# Redesigning a minibinder against the TsaE helical surface

A phenylalanine on a helix, close to another phenylalanine and several acidic side chains, gives this site its character: a greasy patch with negative charge around it. It belongs to TsaE from *Deferribacter*, a bacterial protein that takes part in making a modified base in transfer RNA. The binder is a minibinder of 66 residues.

Target, TsaE (possibly one domain of it): MFTEGLIKLKHISNSINDTEKIAEQFANNLKGSEIILLEGDLGAGKTFFVKSVAKSIGCSDVITSPTFTLMQTYSGGEFTIFHFDLYRIKNFIELENFGFFEYLEEDGIKFVEWAERVNLESMLDNYIKINIEKTGEFSRVIEIFYKKGE

Starting binder: MSDIEKVLEVYLAKAEEIFEKGGIKNRGEFNALHKAVKNDPSLTEEEAQEVFNRLMKRLLRRILRR

Co-folded model of the target and the binder:
């Protein structure tokens, strides 16, 4: 079962500032090679969470890839962040041709939105999963699951 | 061994050969392998997806090992 072997942390956010604090607390435990799967509906705040983590670790530069417009790189901080949004990916071949798996091999933190489009979770032994559920206009429930398969 | 397990064993061997030649950078050969799985006439669509998932799991274990 996917929930077996997961360490779960639950946070309640009542404001943008609460969400930034949660992202900062999360970032304090990063080691620099994590693969982080982001779940939640459109408008839940996934991209804001990534930007908050990037800010927390000192990233100052954002580079949008001209060849894979669904990827942004945050640099200048303690770690590089590769931020992928797979919402529009049609199939795994397209993802492979972009070099996605080469990016997964590189040093740096990988945030992947809409990873379920390609069933990525089932292919990983180790990952972090973050679910962001909108519970009100300014409120969220943020659940963080740590998966270690070894 | 089930039919899907026999098919998987064949594709795993092919994936290992491709990886040994050029690692994950060997995109064209991995593309061809993954297309071969998707279009394998001996597999249902569900079986092809399962074989593909298990192949990718092995590949990711290789490239993410520490």
């Amino acid at each position: 079962m996917f929930t077996e072997g997961l360490i779960k942390l639950k946070h309640i956010s009542n404001s943008i500032n609460d969400t930034e604090k949660i992202a900062e607390q999360f970032a304090n435990n990063l080691k620099g090679s994590e693969i982080i799967l982001l779940e939640g509906d459109l408008g839940a705040g996934k991209t804001f969470f990534v930007k908050s983590v990037a800010k927390s670790i000192g990233c100052s530069d954002v580079i949008t890839s001209p060849t894979f417009t669904l990827m942004q790189t945050y640099s200048g901080g303690e770690f590089t962040i590769f931020h992928f949004d797979l919402y529009r990916i049609k199939n795994f071949i397209e993802l492979e041709n972009f070099g996605f798996f080469e990016y997964l091999e590189e040093d740096g933190i990988k945030f992947v939105e809409w990873a379920e489009r390609v069933n990525l979770e089932s292919m990983l032994d180790n990952y972090i999963k973050i679910n962001i559920e909108k519970t009100g206009e300014f409120s969220r429930v943020i659940e963080i699951f740590y998966k270690k398969g070894e | 061994m089930s039919d899907i397990e026999k098919v998987l064993e064949v594709y795993l061997a092919k994936a290992e050969e491709i990886f040994e030649k050029g690692g994950i950078k060997n995109r064209g050969e991995f593309n061809a392998l993954h297309k071969a799985v998707k279009n394998d006439p001996s597999l249902t669509e569900e079986e092809a997806q399962e074989v593909f998932n298990r192949l990718m799991k092995r590949l990711l274990r290789r490239i993410l090992r520490r």

The phenylalanine is the target's Phe92. Nearby on the target lie Ile93, Phe101, Leu104 and Met123, with Glu96, Glu102, Glu105 and Asp125 supplying the negative charge. The starting binder met this surface with its second and third helices and the loop before the second. Its Phe52, Met56 and Leu60 covered much of the nonpolar patch, Arg27 paired with the target's Glu102, and Arg61 paired with Asp125.

Every structure and ranking below was computed, not measured, and would need experiments to confirm it. Each variant was compared with the reference, meaning the best design up to that point.

## F30Y + R61V

The F30Y + R61V variant ranked far worse than the starting design, which stayed the reference. In that design, Phe30 on helix 2 made only a marginal contact with the target's Glu96. Arg61 on helix 3 lay against Asp125 and formed a salt bridge with it. The model gave no dependable placement for the variant, so its new contacts cannot be read. Valine carries no charge, and the lost pairing with Asp125 probably contributed, although the two mutations were not separated.

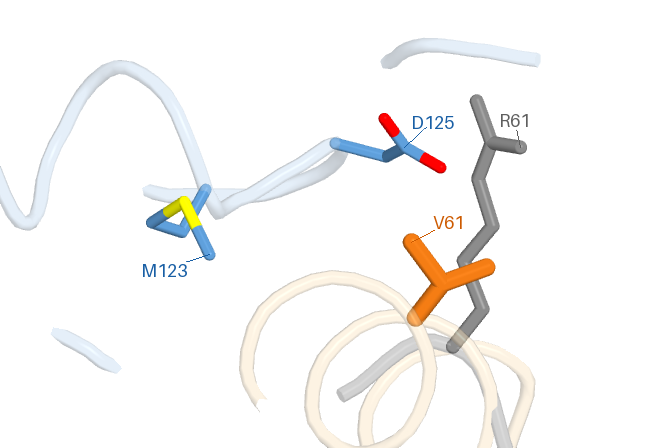
The R61V mutation near the target's Met123 and Asp125, with the old side chain in gray, the new one in orange and the target's residues in blue. These views use one predicted model apiece and draw its polar contacts as dashes; the text follows the consensus of the predictions, so the two can differ.

## I24L + N31I + I63A

Predicted binding was improved by I24L + N31I + I63A, and all three mutations passed into the new reference. Leu24, in the loop before helix 2, kept its predecessor's contact with the target's Phe101 but touched Glu105 instead of Glu102. On helix 2, Asn31 had hydrogen-bonded to the target's Asn97; Ile31 instead rested against Glu96 and Asn97. Ala63 on helix 3 still met Glu105 with a smaller side chain.

There were shifts elsewhere. His34 gained contact with the target's Phe92 and Ile93, while Phe52 lost Met123 and Leu64 lost Ile35. The added nonpolar character on helix 2 may have suited this greasy surface, but the trial could not say which mutation mattered.

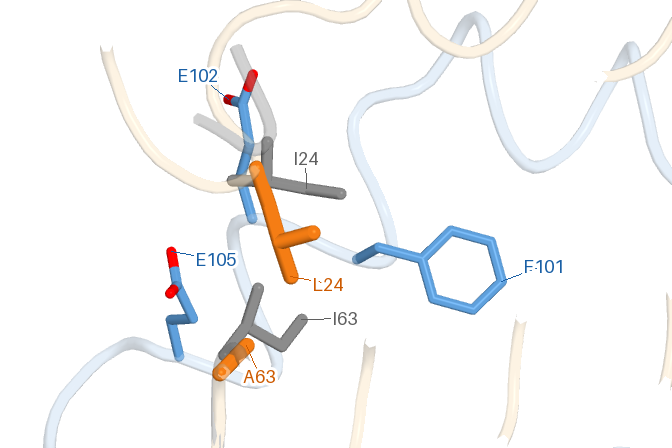
The I24L and I63A mutations beside the target's Phe101, Glu102 and Glu105.

## H34Y

H34Y, made alone, outperformed the reference in silico and was carried forward. His34 on helix 2 had touched the target's Phe92 and Ile93 and hydrogen-bonded to Glu96. Tyr34 gave up that hydrogen bond but kept both nonpolar neighbors. Around it, the binder's Ile31 reached the target's Ile93 and Phe52 regained Met123, while Arg27 lost some of its packing against Gly99 and Glu102. A likely reason for the gain is that tyrosine's larger aromatic ring matched Phe92 and Ile93 better than the smaller, more polar histidine.

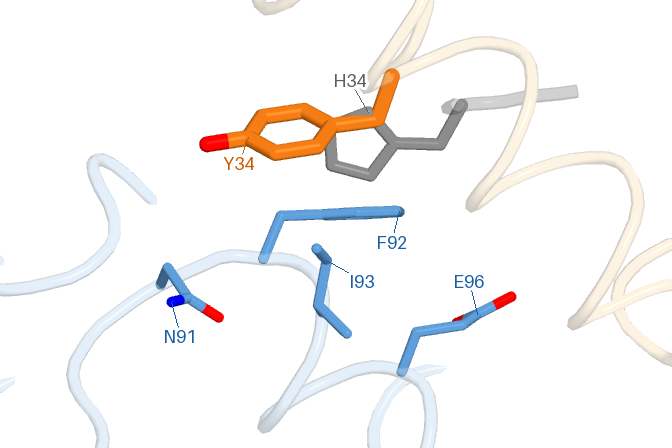
The H34Y mutation beside the target's Asn91, Phe92, Ile93 and Glu96.

## R27N

The single mutation R27N was computed to be unfavorable, and Arg27 was kept. Arg27, on helix 2, did three jobs in the reference: it lay against the target's Glu96, its side chain hydrogen-bonded to the backbone of Asn97, and it formed a salt bridge with Glu102. Asn27 held no lasting contact with the target.

The neighboring Asn26 made up part of the loss, with a side-chain hydrogen bond to the backbone of Glu96 and a hydrogen bond from its own backbone to Glu102. This was evidently not enough. Asparagine is shorter and uncharged, so it presumably could not replace arginine's pairing with the acidic Glu102.

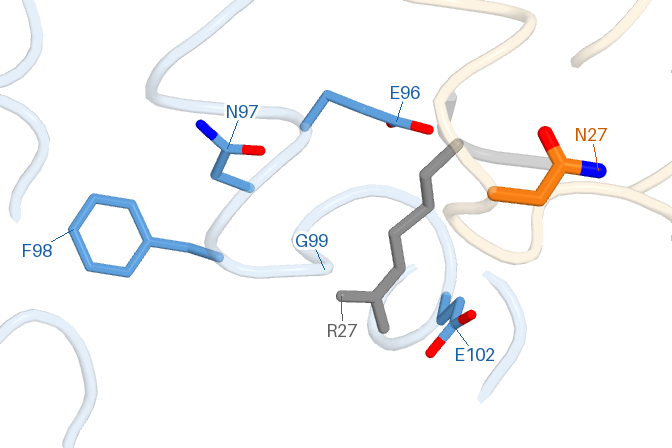
The R27N mutation beside the target's Glu96, Asn97, Phe98, Gly99 and Glu102.

## I31L + K57V + R61N

The triple variant I31L + K57V + R61N ranked far worse, and none of its mutations was kept. In the reference, Ile31 touched the target's Ile93 and Glu96. On helix 3, Lys57 and Arg61 both paired with Asp125, and Lys57 also touched Met123 despite lying near the like-charged Lys147. The model found no reliable bound arrangement for the variant. Valine and asparagine are both uncharged, so Asp125 lost two positively charged partners at once, which plausibly explains much of the damage. The share due to I31L is unknown.

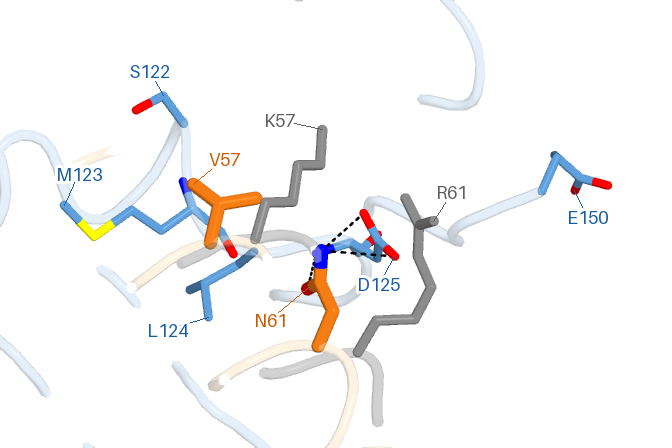
The K57V and R61N mutations near the target's Ser122, Met123, Leu124, Asp125 and Glu150.

## E29G + F30Y

E29G + F30Y ranked better than the reference, and both mutations were adopted. Glu29 on helix 2 had no lasting contact with the target, and neither did Gly29. At the next position, Phe30 had lain against the target's Phe92; Tyr30 kept that contact and added one with Glu96. Tyrosine keeps the aromatic ring while its hydroxyl is at ease beside a polar neighbor, which may account for the improvement, though E29G was never tested apart from it.

F30Y had also been present in the failed pairing with R61V. Its reappearance here, in a different background, suggests that it was not the main fault there.

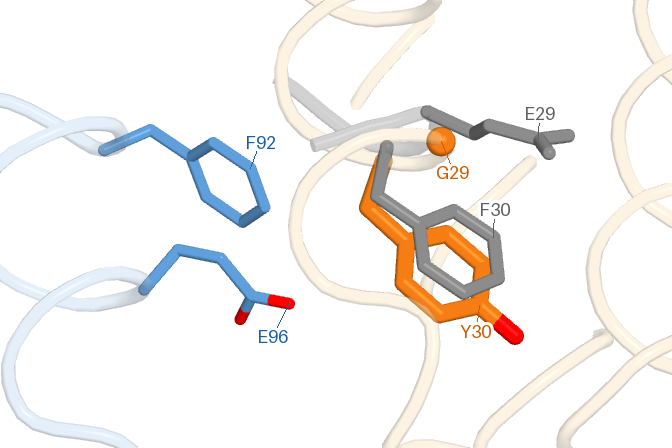
The E29G and F30Y mutations beside the target's Phe92 and Glu96.

## K25R

Replacing Lys25 with arginine, K25R, left predicted binding essentially unchanged, and the reference stood. Lys25, in the loop before helix 2, had rested against the target's Glu102. Arg25 did the same and also formed a salt bridge with it. Both side chains are positively charged, so the exchange probably altered little of what Glu102 experienced. An extra modelled contact did not bring a better ranking.

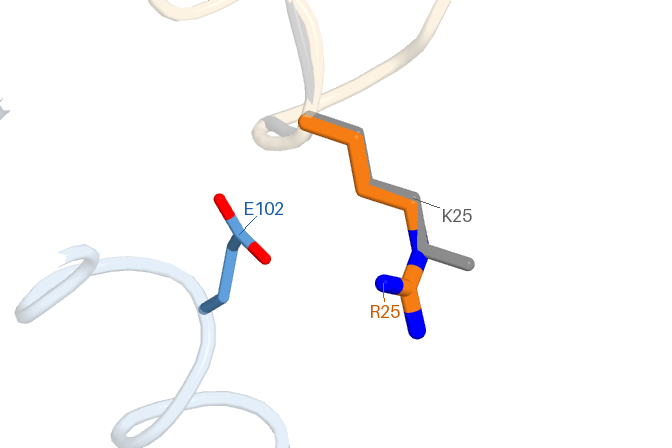
The K25R mutation beside the target's Glu102.

## R65N

R65N ranked level with the reference and was not carried forward. Arg65 sits near the binder's C-terminal end, beyond helix 3, and had no lasting contact with the target. Asn65 had none either. A change of charge that touches nothing steadily would be expected to matter little.

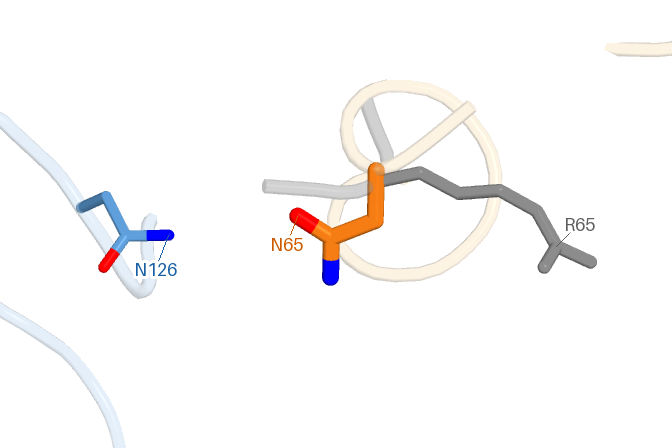
The R65N mutation, with the target's Asn126 drawn.

## S42N

S42N was also computed to be neutral, and Ser42 remained. This residue lies in the loop between helices 2 and 3, and neither serine nor asparagine made a lasting contact with the target there. The swap of one small polar side chain for another, away from the interface, gave the model little to distinguish.

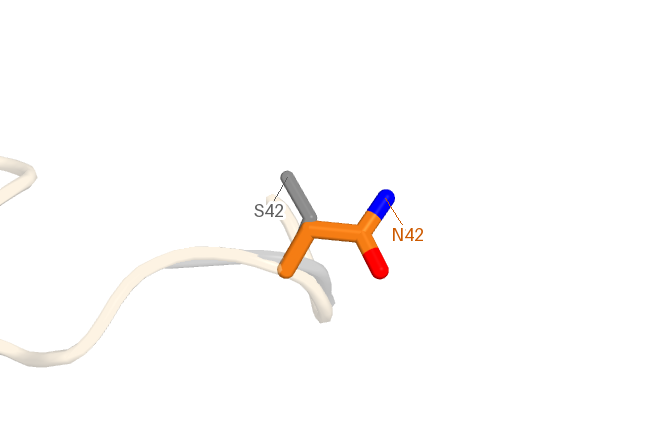
The S42N mutation, with no target residue close enough to be drawn.

## Y34H + F52W + R61Q

Y34H + F52W + R61Q was much less likely to bind, by the model, and the reference was unchanged. Before the change, Tyr34 met the target's Phe92 and Ile93, Phe52 met Phe92 and Met123, and Arg61 formed salt bridges with Asp125 and Glu150. No trustworthy pose emerged for the variant. Glutamine is uncharged and could not have kept those salt bridges, a likely part of the loss. Y34H also undid a mutation that had helped on its own, but the effects of the three changes remain entangled.

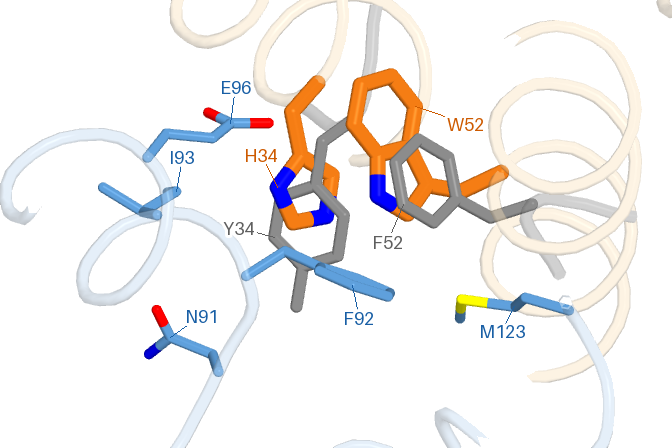
The Y34H and F52W mutations near the target's Asn91, Phe92, Ile93, Glu96 and Met123.

## R27N + I31M + N53W

The combination R27N + I31M + N53W underperformed badly in silico and was dropped. In the reference, Arg27 paired with the target's Glu102, Ile31 touched Ile93 and Glu96, and Asn53 on helix 3 touched Ser122. The variant's placement was too uncertain to show what replaced these contacts. R27N had already lowered the ranking by itself, so it probably contributed again. The larger drop cannot be divided between I31M and N53W, which put a longer and a much bulkier side chain at the interface.

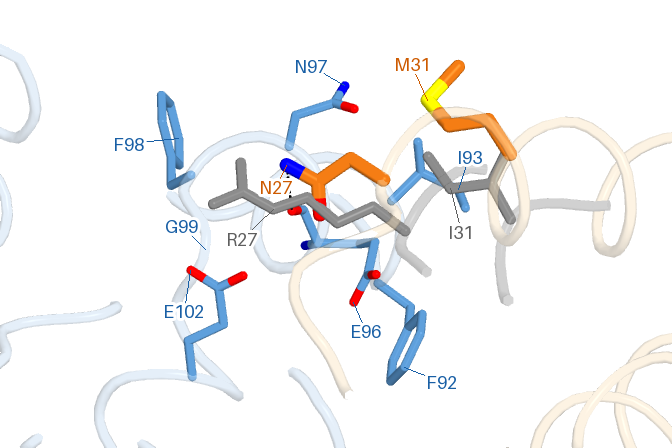
The R27N and I31M mutations near the target's Phe92, Ile93, Glu96, Asn97, Phe98, Gly99 and Glu102.

## Y34R + K57G + L60G

Predicted binding was sharply reduced by Y34R + K57G + L60G, and the reference stayed in place. Tyr34 had covered the target's Phe92 and Ile93, Lys57 had paired with Asp125 and touched Met123, and Leu60 had lain against Phe101 and Met123. The model could not place the variant with confidence. Glycine has no side chain, so the contacts made by Lys57 and Leu60 were presumably lost outright. How much Y34R added cannot be told.

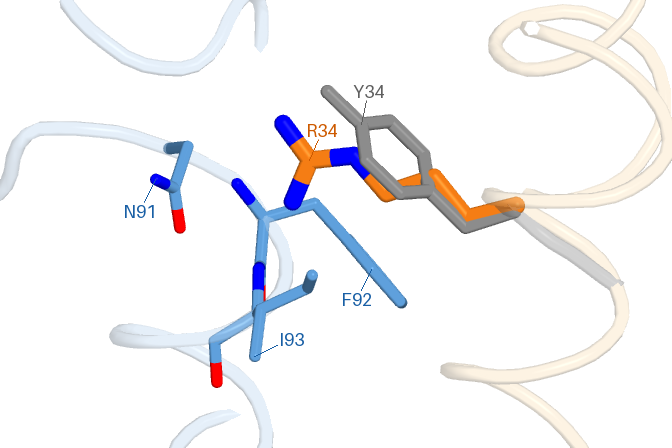
The Y34R mutation laid onto the earlier design's pose, with the target's Asn91, Phe92 and Ile93.

## K25R + N53A + L59I

K25R + N53A + L59I was computed to be favorable and became the new reference, with all three mutations retained. Arg25 touched the target's Glu102, as Lys25 had. Ala53 still met Ser122, as Asn53 had. Residue 59, on helix 3, made no lasting contact with the target as either leucine or isoleucine, and Met56 lost its contact with Phe101.

Nothing in these contacts explains the improvement. Since K25R alone had been neutral, the gain more likely came from N53A, L59I or the combination, but no variant isolated them.

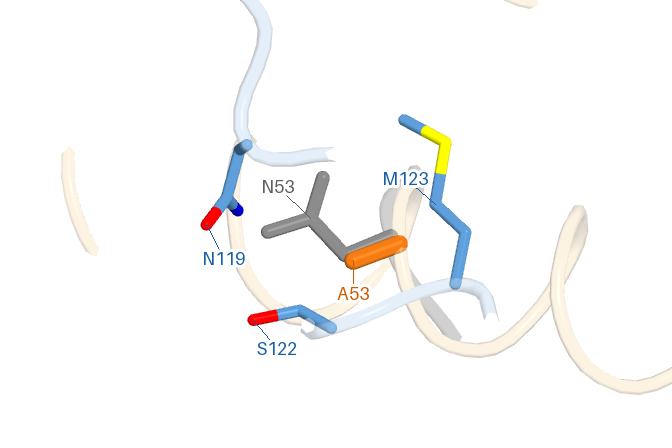
The N53A mutation beside the target's Asn119, Ser122 and Met123.

## K57Q + A63Q + L64T

K57Q + A63Q + L64T ranked far worse, so the reference kept its original residues at all three positions. Gln57 still touched the target's Met123 and hydrogen-bonded to Asp125, but lost the contact Lys57 had made with Leu124. Gln63 gained a hydrogen bond to Glu105, where Ala63 had made only a slight contact. Leu64 had covered Leu104 and Glu105; Thr64 held neither.

Two new hydrogen bonds therefore did not rescue the design. Threonine is smaller and more polar than leucine, and the lost nonpolar contact with Leu104 may have been costly.

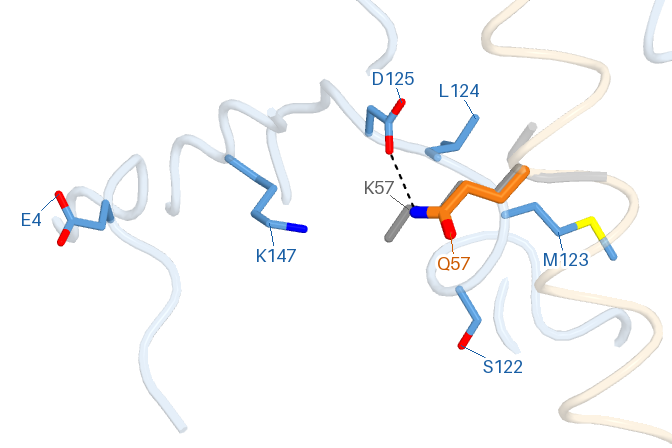
The K57Q mutation near the target's Glu4, Ser122, Met123, Leu124, Asp125 and Lys147.

## L24K + L60A + L64T

The variant L24K + L60A + L64T also fell far below the reference, and its mutations were discarded. All three positions had held leucine: Leu24 against the target's Phe101 and Glu105, Leu60 against Phe101 and Met123, and Leu64 against Leu104 and Glu105. No firm bound arrangement was predicted once they were replaced. The shared feature was a loss of nonpolar surface facing a largely nonpolar patch, a reasonable explanation for the combined result, though not for any one mutation.

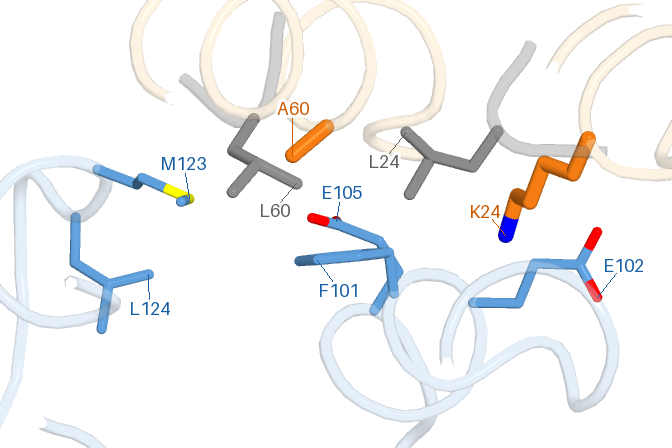
The L24K and L60A mutations near the target's Phe101, Glu102, Glu105, Met123 and Leu124.

## R65F

R65F made no meaningful difference to the ranking, and Arg65 was retained. Neither arginine nor phenylalanine made a lasting contact with the target at this position. A large aromatic side chain seems to gain little where it has no steady partner.

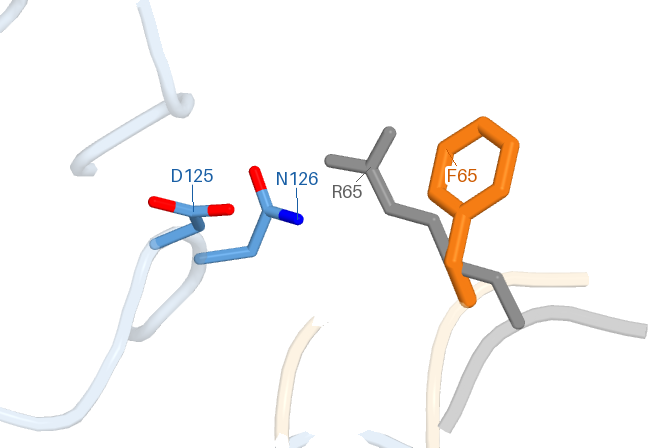
The R65F mutation, with the target's Asp125 and Asn126 drawn.

## R27A + I31M + K57F

With R27A + I31M + K57F, the binder ranked far worse, and the reference was kept. Arg27 had been paired with the target's Glu102, Ile31 had touched Ile93 and Glu96, and Lys57 had lain against Met123, Leu124 and Asp125. The variant had no dependable pose. Alanine and phenylalanine are uncharged, so two positive side chains were removed from an acidic surface, which probably weakened the match. The effect of I31M was again hidden by its companions.

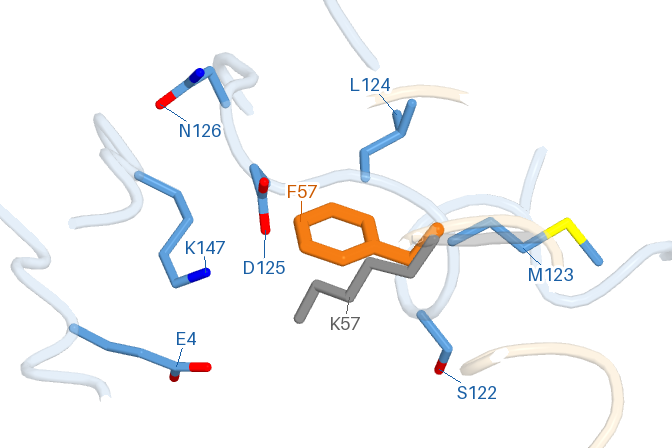
The K57F mutation laid onto the earlier design's pose, with the target's Glu4, Ser122, Met123, Leu124, Asp125, Asn126 and Lys147.

## Y30R + K57I + R65E

Y30R + K57I + R65E ranked worse than the reference, and none of the three was adopted. On paper the contacts looked richer. Arg30 kept Tyr30's contacts with the target's Phe92 and Glu96 and added a salt bridge with Glu96. Ile57 kept Met123, Leu124 and Asp125, added Ser122, and no longer placed a positive charge near Lys147. Residue 65 made no lasting contact before or after, and Met56 regained Phe101.

The contact changes thus do not account for the lower ranking. The loss of the aromatic ring at position 30 or of the positive charge at 57 may have counted, but the trial did not separate them.

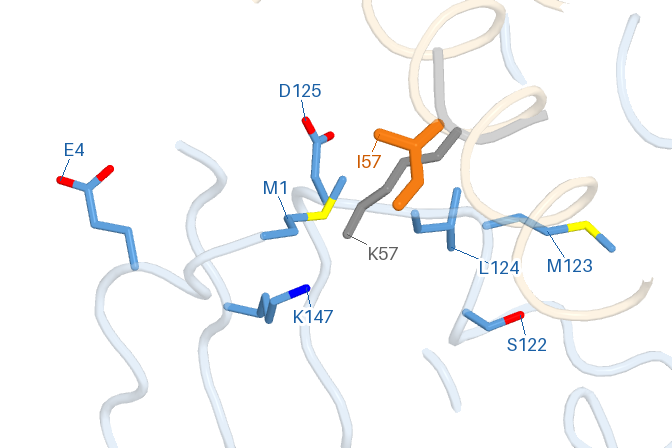
The K57I mutation near the target's Met1, Glu4, Ser122, Met123, Leu124, Asp125 and Lys147.

## L8F + G29L + R65N

For L8F + G29L + R65N, predicted binding was about the same as the reference, which was left as it stood. Residue 8 on helix 1 and residue 29 on helix 2 had no lasting contact with the target in either form. Asn65 gained a hydrogen bond to the target's Asn126, and Met56 gained Phe101, but Tyr30 lost Glu96. These small gains and losses may simply have offset one another.

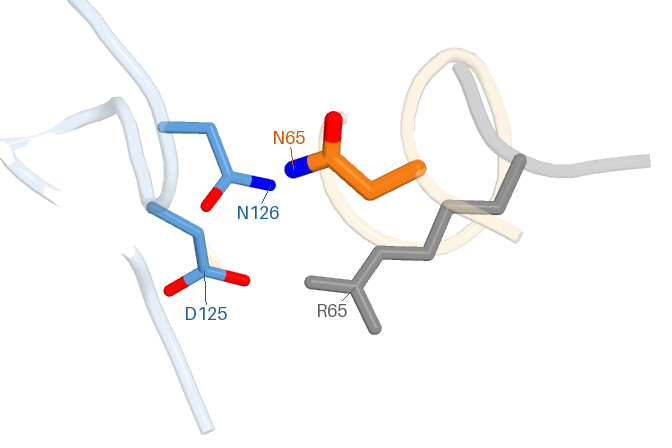
The R65N mutation beside the target's Asp125 and Asn126.

## The best design

The best design overall was the variant that introduced K25R + N53A + L59I. Relative to the starting binder it carried I24L, K25R, E29G, F30Y, N31I, H34Y, N53A, L59I and I63A, and it ranked far better. Its modelled interface was confident.

Final binder: MSDIEKVLEVYLAKAEEIFEKGGLRNRGGYIALYKAVKNDPSLTEEEAQEVFARLMKRILRRALRR

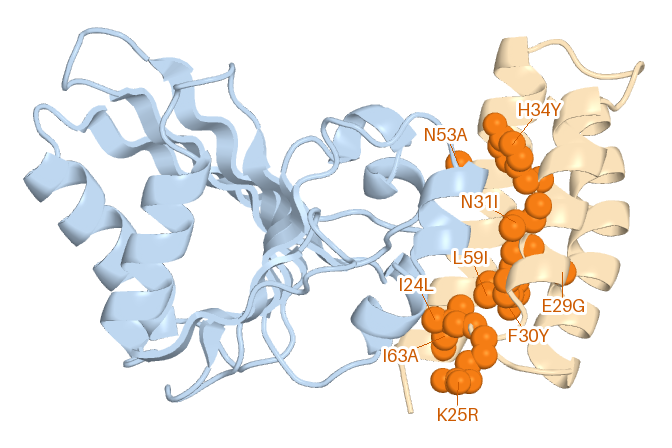
The whole final complex, with the target in pale blue, the binder in pale orange and the side chains that differ from the start as orange spheres.

## What this target wants from a binder

The predictions favored nonpolar and aromatic side chains over the target's greasy patch, with positive charge facing its acidic residues. On helix 2, position 34 was the clearest case: tyrosine beat histidine when changed alone, against Phe92 and Ile93. Tyrosine at 30 and isoleucine at 31 also appeared in improved designs, but always with other mutations. On helix 3, Phe52, Met56, Leu60 and Leu64 supplied more of the nonpolar cover. Replacing Leu60 with glycine or alanine, or Leu64 with threonine, occurred only in variants that ranked far worse, which supports keeping leucine there without proving it. Leucine at 24 served the same patch from the loop.

Arg27 had the best-supported charged role, since its loss alone lowered the ranking. It faced Glu102 and Glu96. Arg61, facing Asp125, is probably needed too: valine, asparagine and glutamine each appeared there in variants that ranked far worse, though never alone. Lys57 followed the same pattern with five uncharged replacements, even though it sits near the target's Lys147. Position 25 accepted lysine or arginine equally well beside Glu102.

Small side chains were sufficient at 53 and 63, facing Ser122 and Glu105. Tryptophan at 53 and glutamine at 63 came only in failed combinations, so bulk there is a risk, not a proven fault. Positions 42 and 65 offered little: asparagine at either, or phenylalanine at 65, left the ranking level.

The predictions advise against removing positive charge opposite Glu102 or Asp125, and against trimming the leucines over Phe101, Met123 and Leu104. They also warn against counting contacts as proof of progress, because several variants gained hydrogen bonds or salt bridges and still ranked no better, or worse.